The target was a sigma-70 family RNA polymerase sigma factor from Odoribacteraceae, possibly a single domain of the protein.

Target sequence: MTEHEFNESILPLAQHIYDFAANLTGNRTDAADITQDVLFKLWNSRNELSKIKNLRAWALKITRNLYYDTVKKYKPLYNEAQMFLHEQGASDLMTTIDNQETAALVRQIIETLPDTQREVILLREVEELEYDEIAQITGLGLNNIRTILSRARSRVKELLVKKYKISKYD

Starting minibinder sequence: MRRRRGRGRSDDEEDEERRRERRRRRDIRLAALAGVLLLGDDIESDDEYEVQREAAIEWVAERAQ

Predicted starting complex, target first:
Amino acid sequence: MTEHEFNESILPLAQHIYDFAANLTGNRTDAADITQDVLFKLWNSRNELSKIKNLRAWALKITRNLYYDTVKKYKPLYNEAQMFLHEQGASDLMTTIDNQETAALVRQIIETLPDTQREVILLREVEELEYDEIAQITGLGLNNIRTILSRARSRVKELLVKKYKISKYD
Amino acid sequence: MRRRRGRGRSDDEEDEERRRERRRRRDIRLAALAGVLLLGDDIESDDEYEVQREAAIEWVAERAQ
């Protein structure tokens, strides 16, 4: 793959890489660093990229692997500050129409999920990858992916309902 | 700017517009997830989920803007 082909095929993926990394890390600086490293890895392997059917899925696989190799060791499985932010952001979900506020709340809730649940729900619901692509990225079996999605969706629903019911009883 | 600072200024504006549109589409998908989980009926299969999700995306997209 030439430099011109790389710039046309791979550089447009930078925003997808960044958005996914930002959602995994919850940190814009870490996401930017991961994005640069992913683009560098793609450049170094550019002569092998023509064999890859879905370059976006491949780039997200590299992103996930770098997240676990570099940033994950300091990310807590549970964050008390994020729990309080959920309560703040959900107060009027069902009474407002602001999609940006709703999206921000859901993103905050997803950031509180355990790593496996968080990556799988992002890959399916936000990146819209097929189950077999998610399996290739994560190494998970298809039945495990379905189970993890069910748990992640239930947890997101639970936190959304909890904030809605808290507002109702006030 | 009245004084020229450099080339590619309209390219930068087009790039920023594309970034805003990608963020808007992602926000629609996140808001739709909330809708399907809060307002959807009991979901017993992946097919039922996908039908309700698609409906939520359409509903949110019509109200965006």

Every structure and binding outcome described here was predicted by computation, not measured.

The first mutant, R29G, was predicted to weaken binding greatly, and the starting design remained the parent. R29, in the binder's first helix, had formed a salt bridge with target E128 and a hydrogen bond to the backbone of target V126. Glycine made no lasting contact, and binder R26 also stopped packing against target D19. The loss of a positive side chain beside this acidic stretch was the likely cause, although glycine can also destabilize a helix.

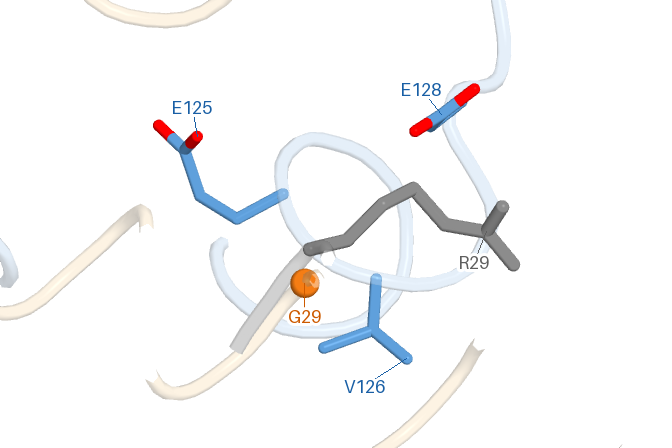
R29G is shown near target E125, V126 and E128, with the old side chain in gray, the new one in orange and target residues in blue. Dashes in these pictures mark polar contacts in a single prediction; the text counts only contacts that most of the models share.

Predicted affinity increased with R26H, also in the first helix. The arginine had hydrogen-bonded to target H16 and formed salt bridges with target D19 and E127. Histidine gave these up and rested against target D19 and V126, while binder R22 gained a salt bridge to D19 and a hydrogen bond to target Q15. The compact ring may have fitted the site better while leaving D19 free to pair with R22. This mutant became the parent.

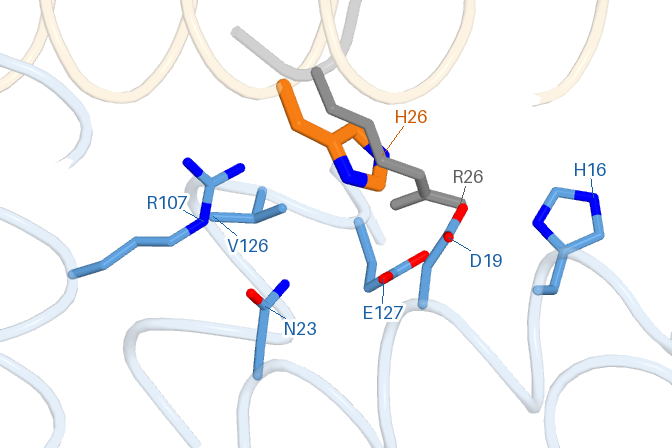
R26H is shown with target H16, D19, V126 and E127.

The neighboring replacement D27Q left computed binding about the same and was not kept. Glutamine still lay against target A103 but lacked the aspartate's salt bridge to target R107, and binder R22 lost its hydrogen bond to target Q15. The charge pair with R107 appeared dispensable in this parent.

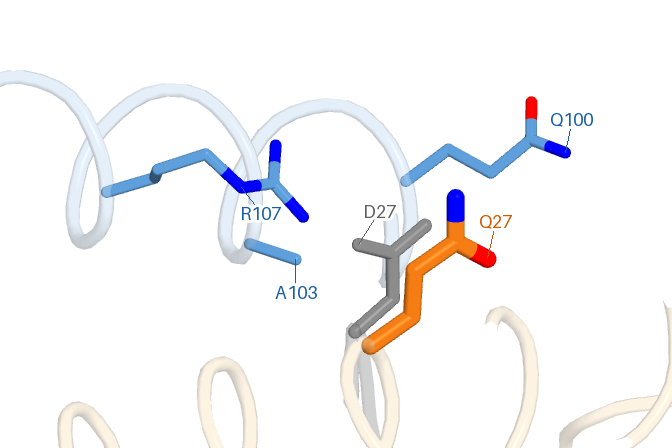
D27Q is shown with target Q100, A103 and R107.

A31Y was expected to reduce affinity, so the parent was retained. The binder's small alanine had fitted against target N99 and T102, whereas tyrosine contacted only T102. V60, in the binder's second helix, also lost its packing and backbone hydrogen bond with N99. The aromatic ring was probably too bulky for the spot where both helices approached this target residue.

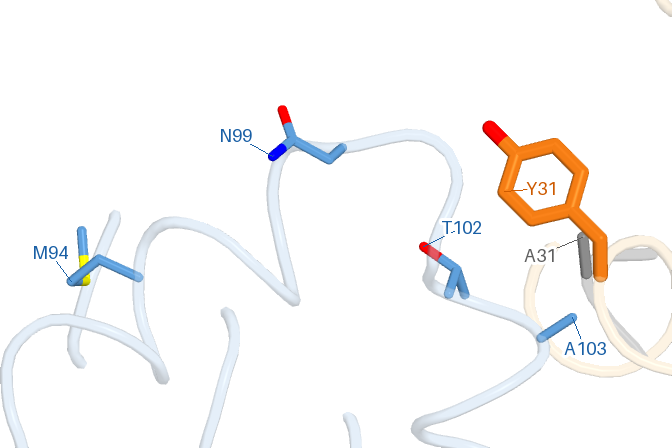
A31Y is shown with target M94, N99, T102 and A103.

Computed binding went up when L33M, G35Q and L39Y were introduced together, and all three were carried forward. Methionine preserved the leucine's contact with target E125 and also reached the hydrophobic target residue I121. Q35, like the glycine before it, only grazed target M94, but Y39 packed against M94 where leucine had made no stable contact. In the binder's second helix, D46 and E50 gained salt bridges to target R153, while V60 lost its backbone hydrogen bond to target N99. Broader hydrophobic packing was a plausible explanation, but no single replacement could be credited.

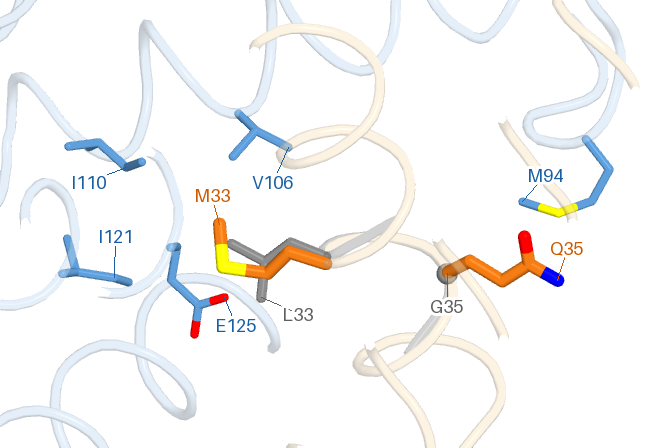
L33M and G35Q are shown with target M94, I121 and E125.

V60N, late in the second helix, had little effect on predicted affinity and was not adopted. Asparagine lay against target N99 as valine had, and the backbone hydrogen bond to N99 returned. Binder D27 and A31 also picked up contacts with target Q100 and T102, respectively. These additions at the edge of the interface apparently contributed little.

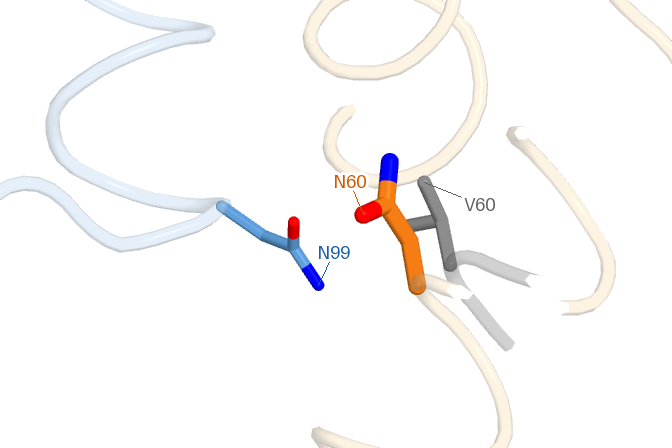
V60N is shown with target N99.

The next mutant combined D27Q, D46E and E50Q, and computed binding again stayed level, leaving the parent in place. Binder D46 had formed salt bridges with target R146 and R153. The longer glutamate paired instead with target R124 and R153 and hydrogen-bonded to target Y131. These had been the partners of binder E50, whose glutamine replacement only brushed the arginines. Meanwhile, Q27 gave up the salt bridge to target R107. The replacements could have been individually neutral or could have offset one another.

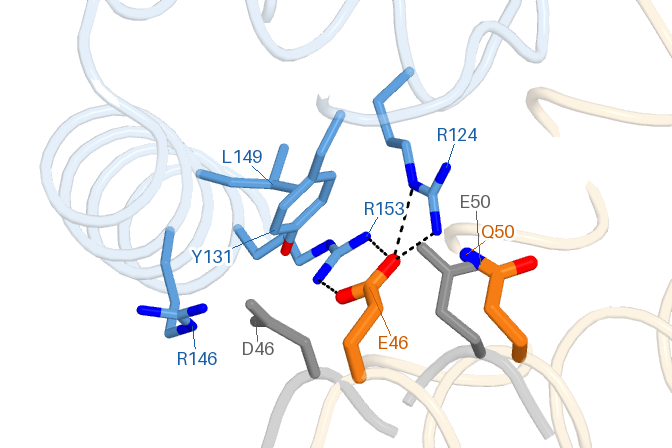
D46E and E50Q are shown with target R124, Y131, R146 and R153.

No appreciable change in affinity was predicted for L30M, D46E and V60A together, and none was retained. Binder M30 covered the same target residues as leucine, namely A103, V106, R107 and V126. E46 again engaged target R124, Y131 and R153, but binder E50, still acidic here, lost its salt bridge to R153. A60 traded packing on target N99 for a backbone hydrogen bond. Methionine seemed tolerable on the largely hydrophobic patch, and the two glutamates may have competed for the same basic site.

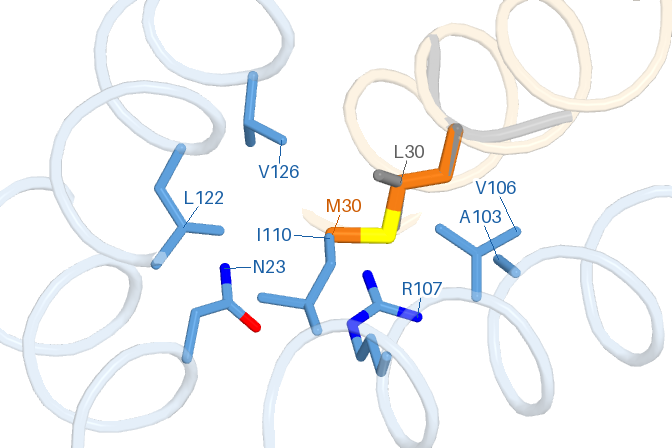
L30M is shown with target A103, V106, R107 and V126.

R53G was predicted to weaken binding and was discarded. From the second helix, binder R53 had formed salt bridges with target E125 and E128 and a hydrogen bond to the E125 backbone, all of which disappeared with glycine. Binder R25 gained a salt bridge to E128, and binder R29 moved its hydrogen bond from the backbone of target V126 to that of E125. This rearrangement evidently did not make up for the missing arginine, and the glycine may also have loosened the helix.

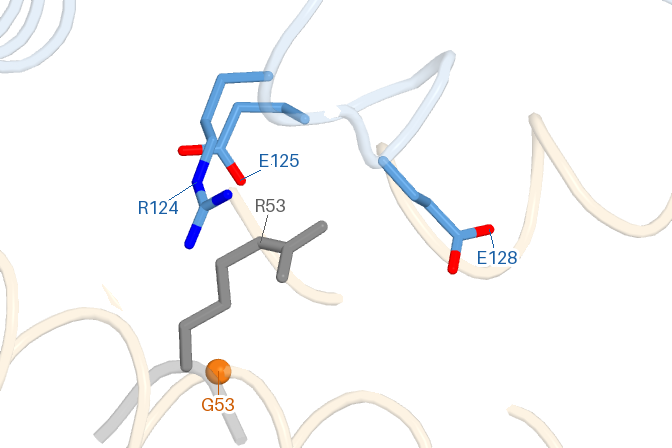
R53G is shown with target R124, E125 and E128.

Predicted affinity decreased sharply with R29D, Y39D and R63E, and the parent was unchanged. Aspartate at binder position 29 removed the contacts with target V126 and put a negative charge beside target E128, where there had been a salt bridge. D39 lost the tyrosine's packing on target M94, and E63 lost the arginine's marginal contact with target N99. The binder also shifted on the target. Given the result for R29G, the charge reversal at position 29 was a likely contributor, though this mutant did not isolate it.

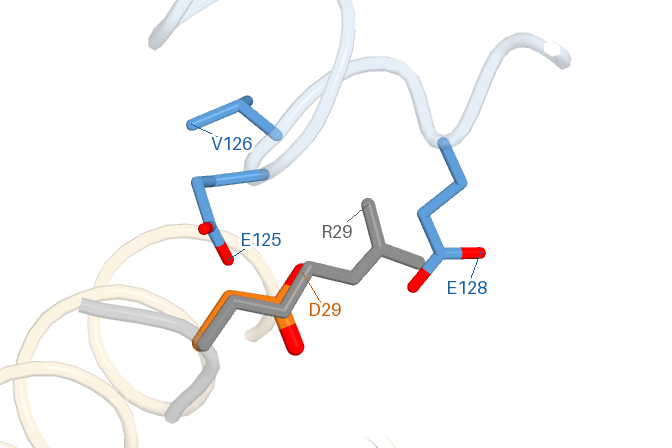
R29D is shown with target E125, V126 and E128.

The single replacement Y49I was expected to reduce affinity substantially and was set aside. In the second helix, the tyrosine had packed against target E125 and R153 and hydrogen-bonded to E125. Isoleucine, shorter and without a hydroxyl, retained only the R153 contact. Binder R29 also lost its hydrogen bond to the backbone of target V126, and binder R53 no longer packed on E125. The tyrosine therefore seemed both to grip E125 and to help position the arginines around it.

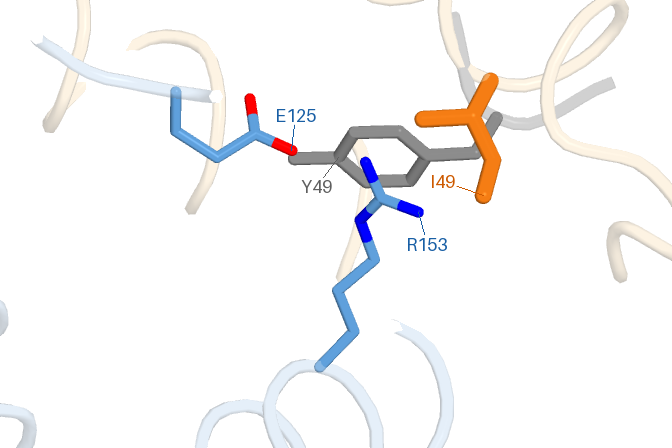
Y49I is shown with target E125 and R153.

D46E and E50Q, this time without other replacements, were predicted to strengthen binding, and the double mutant became the parent. Binder E46 left the aspartate's partner, target R146, to form salt bridges with target R124 and R153 and a hydrogen bond with target Y131. It also packed against R124 and Y131, while Q50 largely withdrew from the site. One well-placed carboxylate may have served this basic patch better than two. The same pair had given no predicted gain alongside D27Q, suggesting that the salt bridge from binder D27 to target R107 had some value in this background.

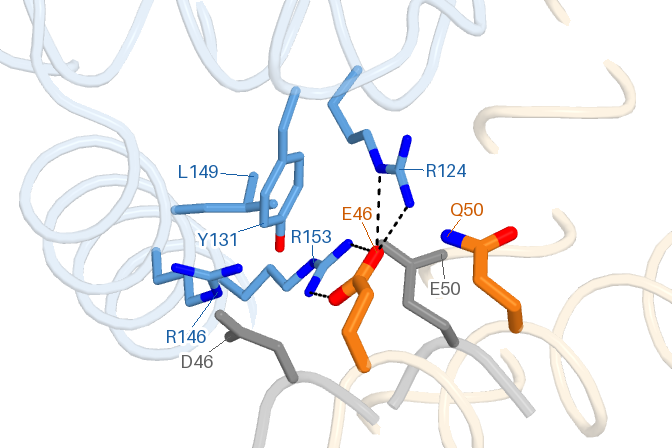
D46E and E50Q are shown with target R124, Y131, R146 and R153.

When V60N was introduced into the new parent, computed binding was essentially unchanged, and valine was kept. As before, asparagine added a backbone hydrogen bond to target N99 while preserving the packing, and binder A31 regained contact with target T102. The repeated result suggested that this hydrogen bond mattered little.

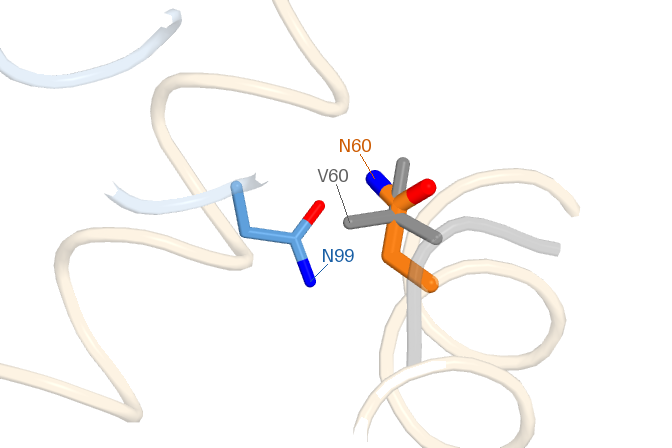
V60N is shown with target N99.

Computed binding went down with E46N, which was not carried forward. Asparagine still touched target Y131 and hydrogen-bonded to target R153, but the glutamate's salt bridges with target R124 and R153 and its hydrogen bond to Y131 were gone. Because the side chain became both shorter and neutral, the decrease could have reflected lost reach, lost charge or both.

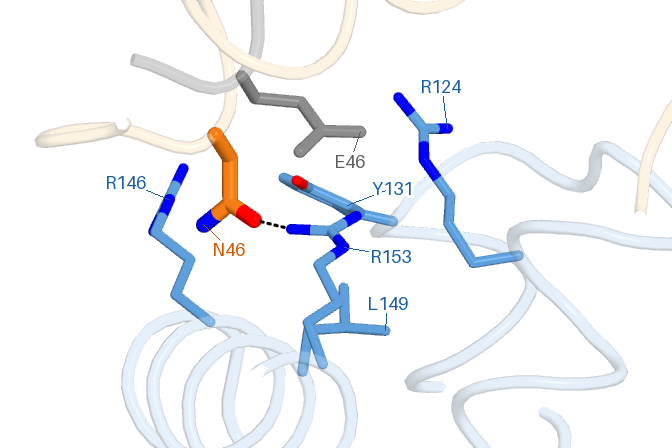
E46N is shown with target R124, Y131, R146 and R153.

The combination of R29D, L30M and A31M was predicted to weaken binding severely, and the parent stood. Both methionines broadened their contacts, with binder M30 adding target I110 and binder M31 adding target T102 and A103. However, D29 again lost the arginine's interactions and faced the like charge of target E128. The binder shifted, and its R22 lost the salt bridge to target D19. The extra packing did not rescue a design lacking R29, although crowding at position 31 may also have contributed.

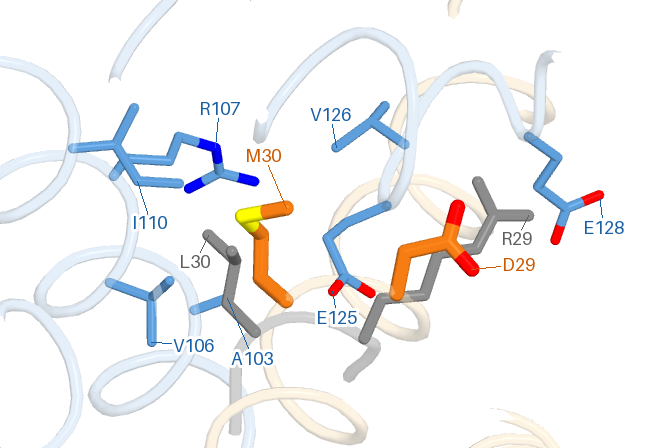
L30M and R29D are shown with target A103, V106, R107, I110, V126 and E128.

A large decrease in affinity was also predicted for L30K, L38F and R63K, none of which was kept. Lysine at binder position 30 hydrogen-bonded to target N23, but it placed a positive charge against target A103, V106 and V126 and close to target R107. Binder F38 preserved the leucine's contacts with target L160 and V161 and added target Y164, while K63 remained as peripheral as the arginine. A charge on the hydrophobic patch was the most plausible cause, but the replacements were not tested separately.

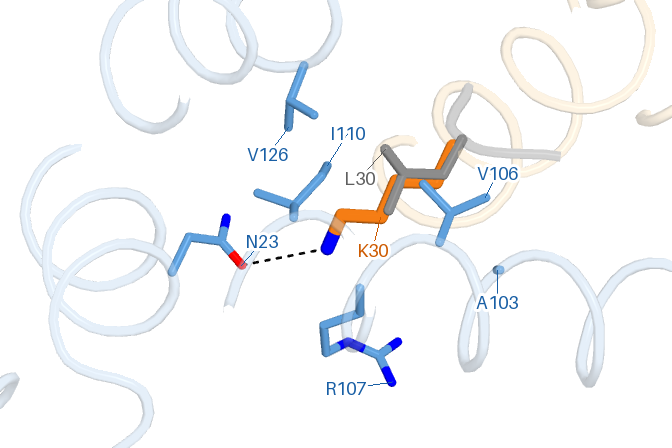
L30K is shown with target N23, A103, V106, R107 and V126.

G6P with V60N was expected neither to enhance nor to reduce affinity, so the parent was retained. Position 6 lay in a binder loop and made no persistent target contact as either glycine or proline. N60 once more formed the backbone hydrogen bond to target N99, and binder R63 gained one to the backbone of target I97, without evident benefit.

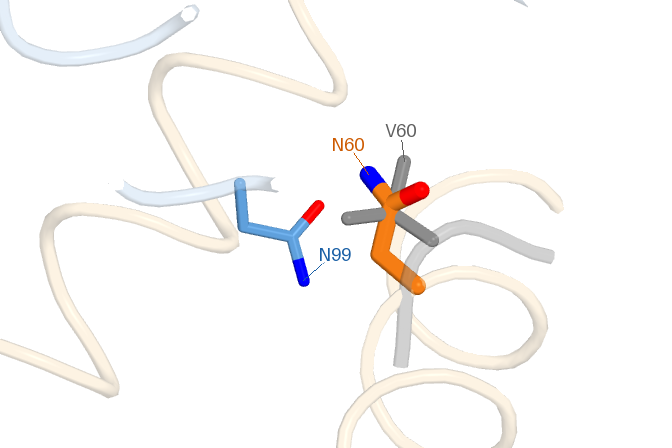
V60N is shown with target N99.

With L37A and E46Q, predicted affinity decreased, and both replacements were dropped. Binder L37 had packed against target R153, V156 and K157, whereas alanine reached only K157. Q46 hydrogen-bonded to target Y131 and R153 and touched target R146, but it could form no salt bridges. Since glutamine is about as long as glutamate, the result was consistent with a role for charge at position 46, although the lost leucine packing could equally have been responsible.

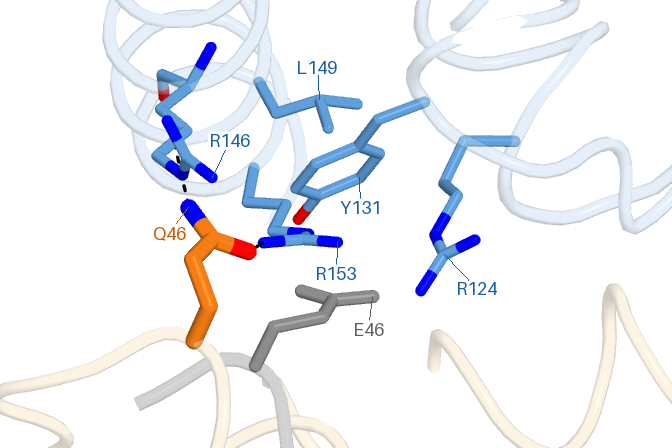
E46Q is shown with target R124, Y131, R146 and R153.

The best design overall carried R26H, L33M, G35Q, L39Y, D46E and E50Q. Its interface was modelled with confidence, and its predicted affinity was much higher than that of the starting design.

Final sequence: MRRRRGRGRSDDEEDEERRRERRRRHDIRLAAMAQVLLYGDDIESEDEYQVQREAAIEWVAERAQ

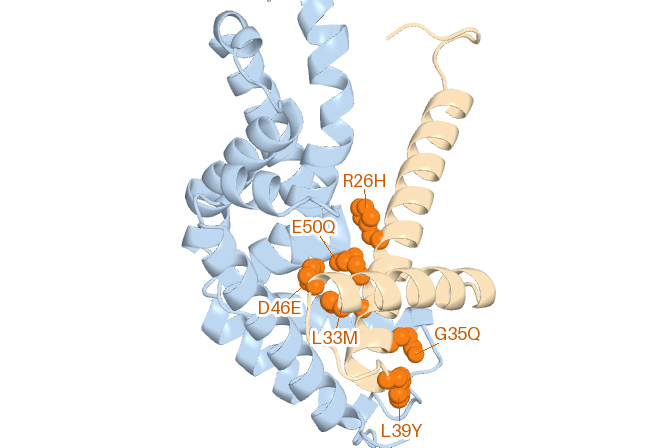
The final complex is shown with the target in pale blue, the binder in pale orange and the side chains that differ from the start as orange spheres.

Overall, the predictions favored a binder that surrounded target E125, V126 and E128 with arginines at positions 29 and 53 and a hydrogen-bonding tyrosine at 49. For the basic patch formed by target R124 and R153 beside Y131, they favored glutamate at binder position 46, paired with a neutral glutamine at 50. Histidine was preferred to arginine at binder position 26, and aspartate at 27 may have helped by pairing with target R107. With less direct evidence, they supported hydrophobic side chains at binder position 30 against target A103, V106 and V126, at 33 against target I121, and at 37 and 38 along the target helix bearing V156, L160 and V161. Binder position 60 was tolerant of the replacements tried. The predictions argued against glycine at binder position 29 or 53, isoleucine at 49, a bulky ring at 31 and a neutral amide at 46, and, from combined mutants only, against a negative charge at 29 or a positive one at 30.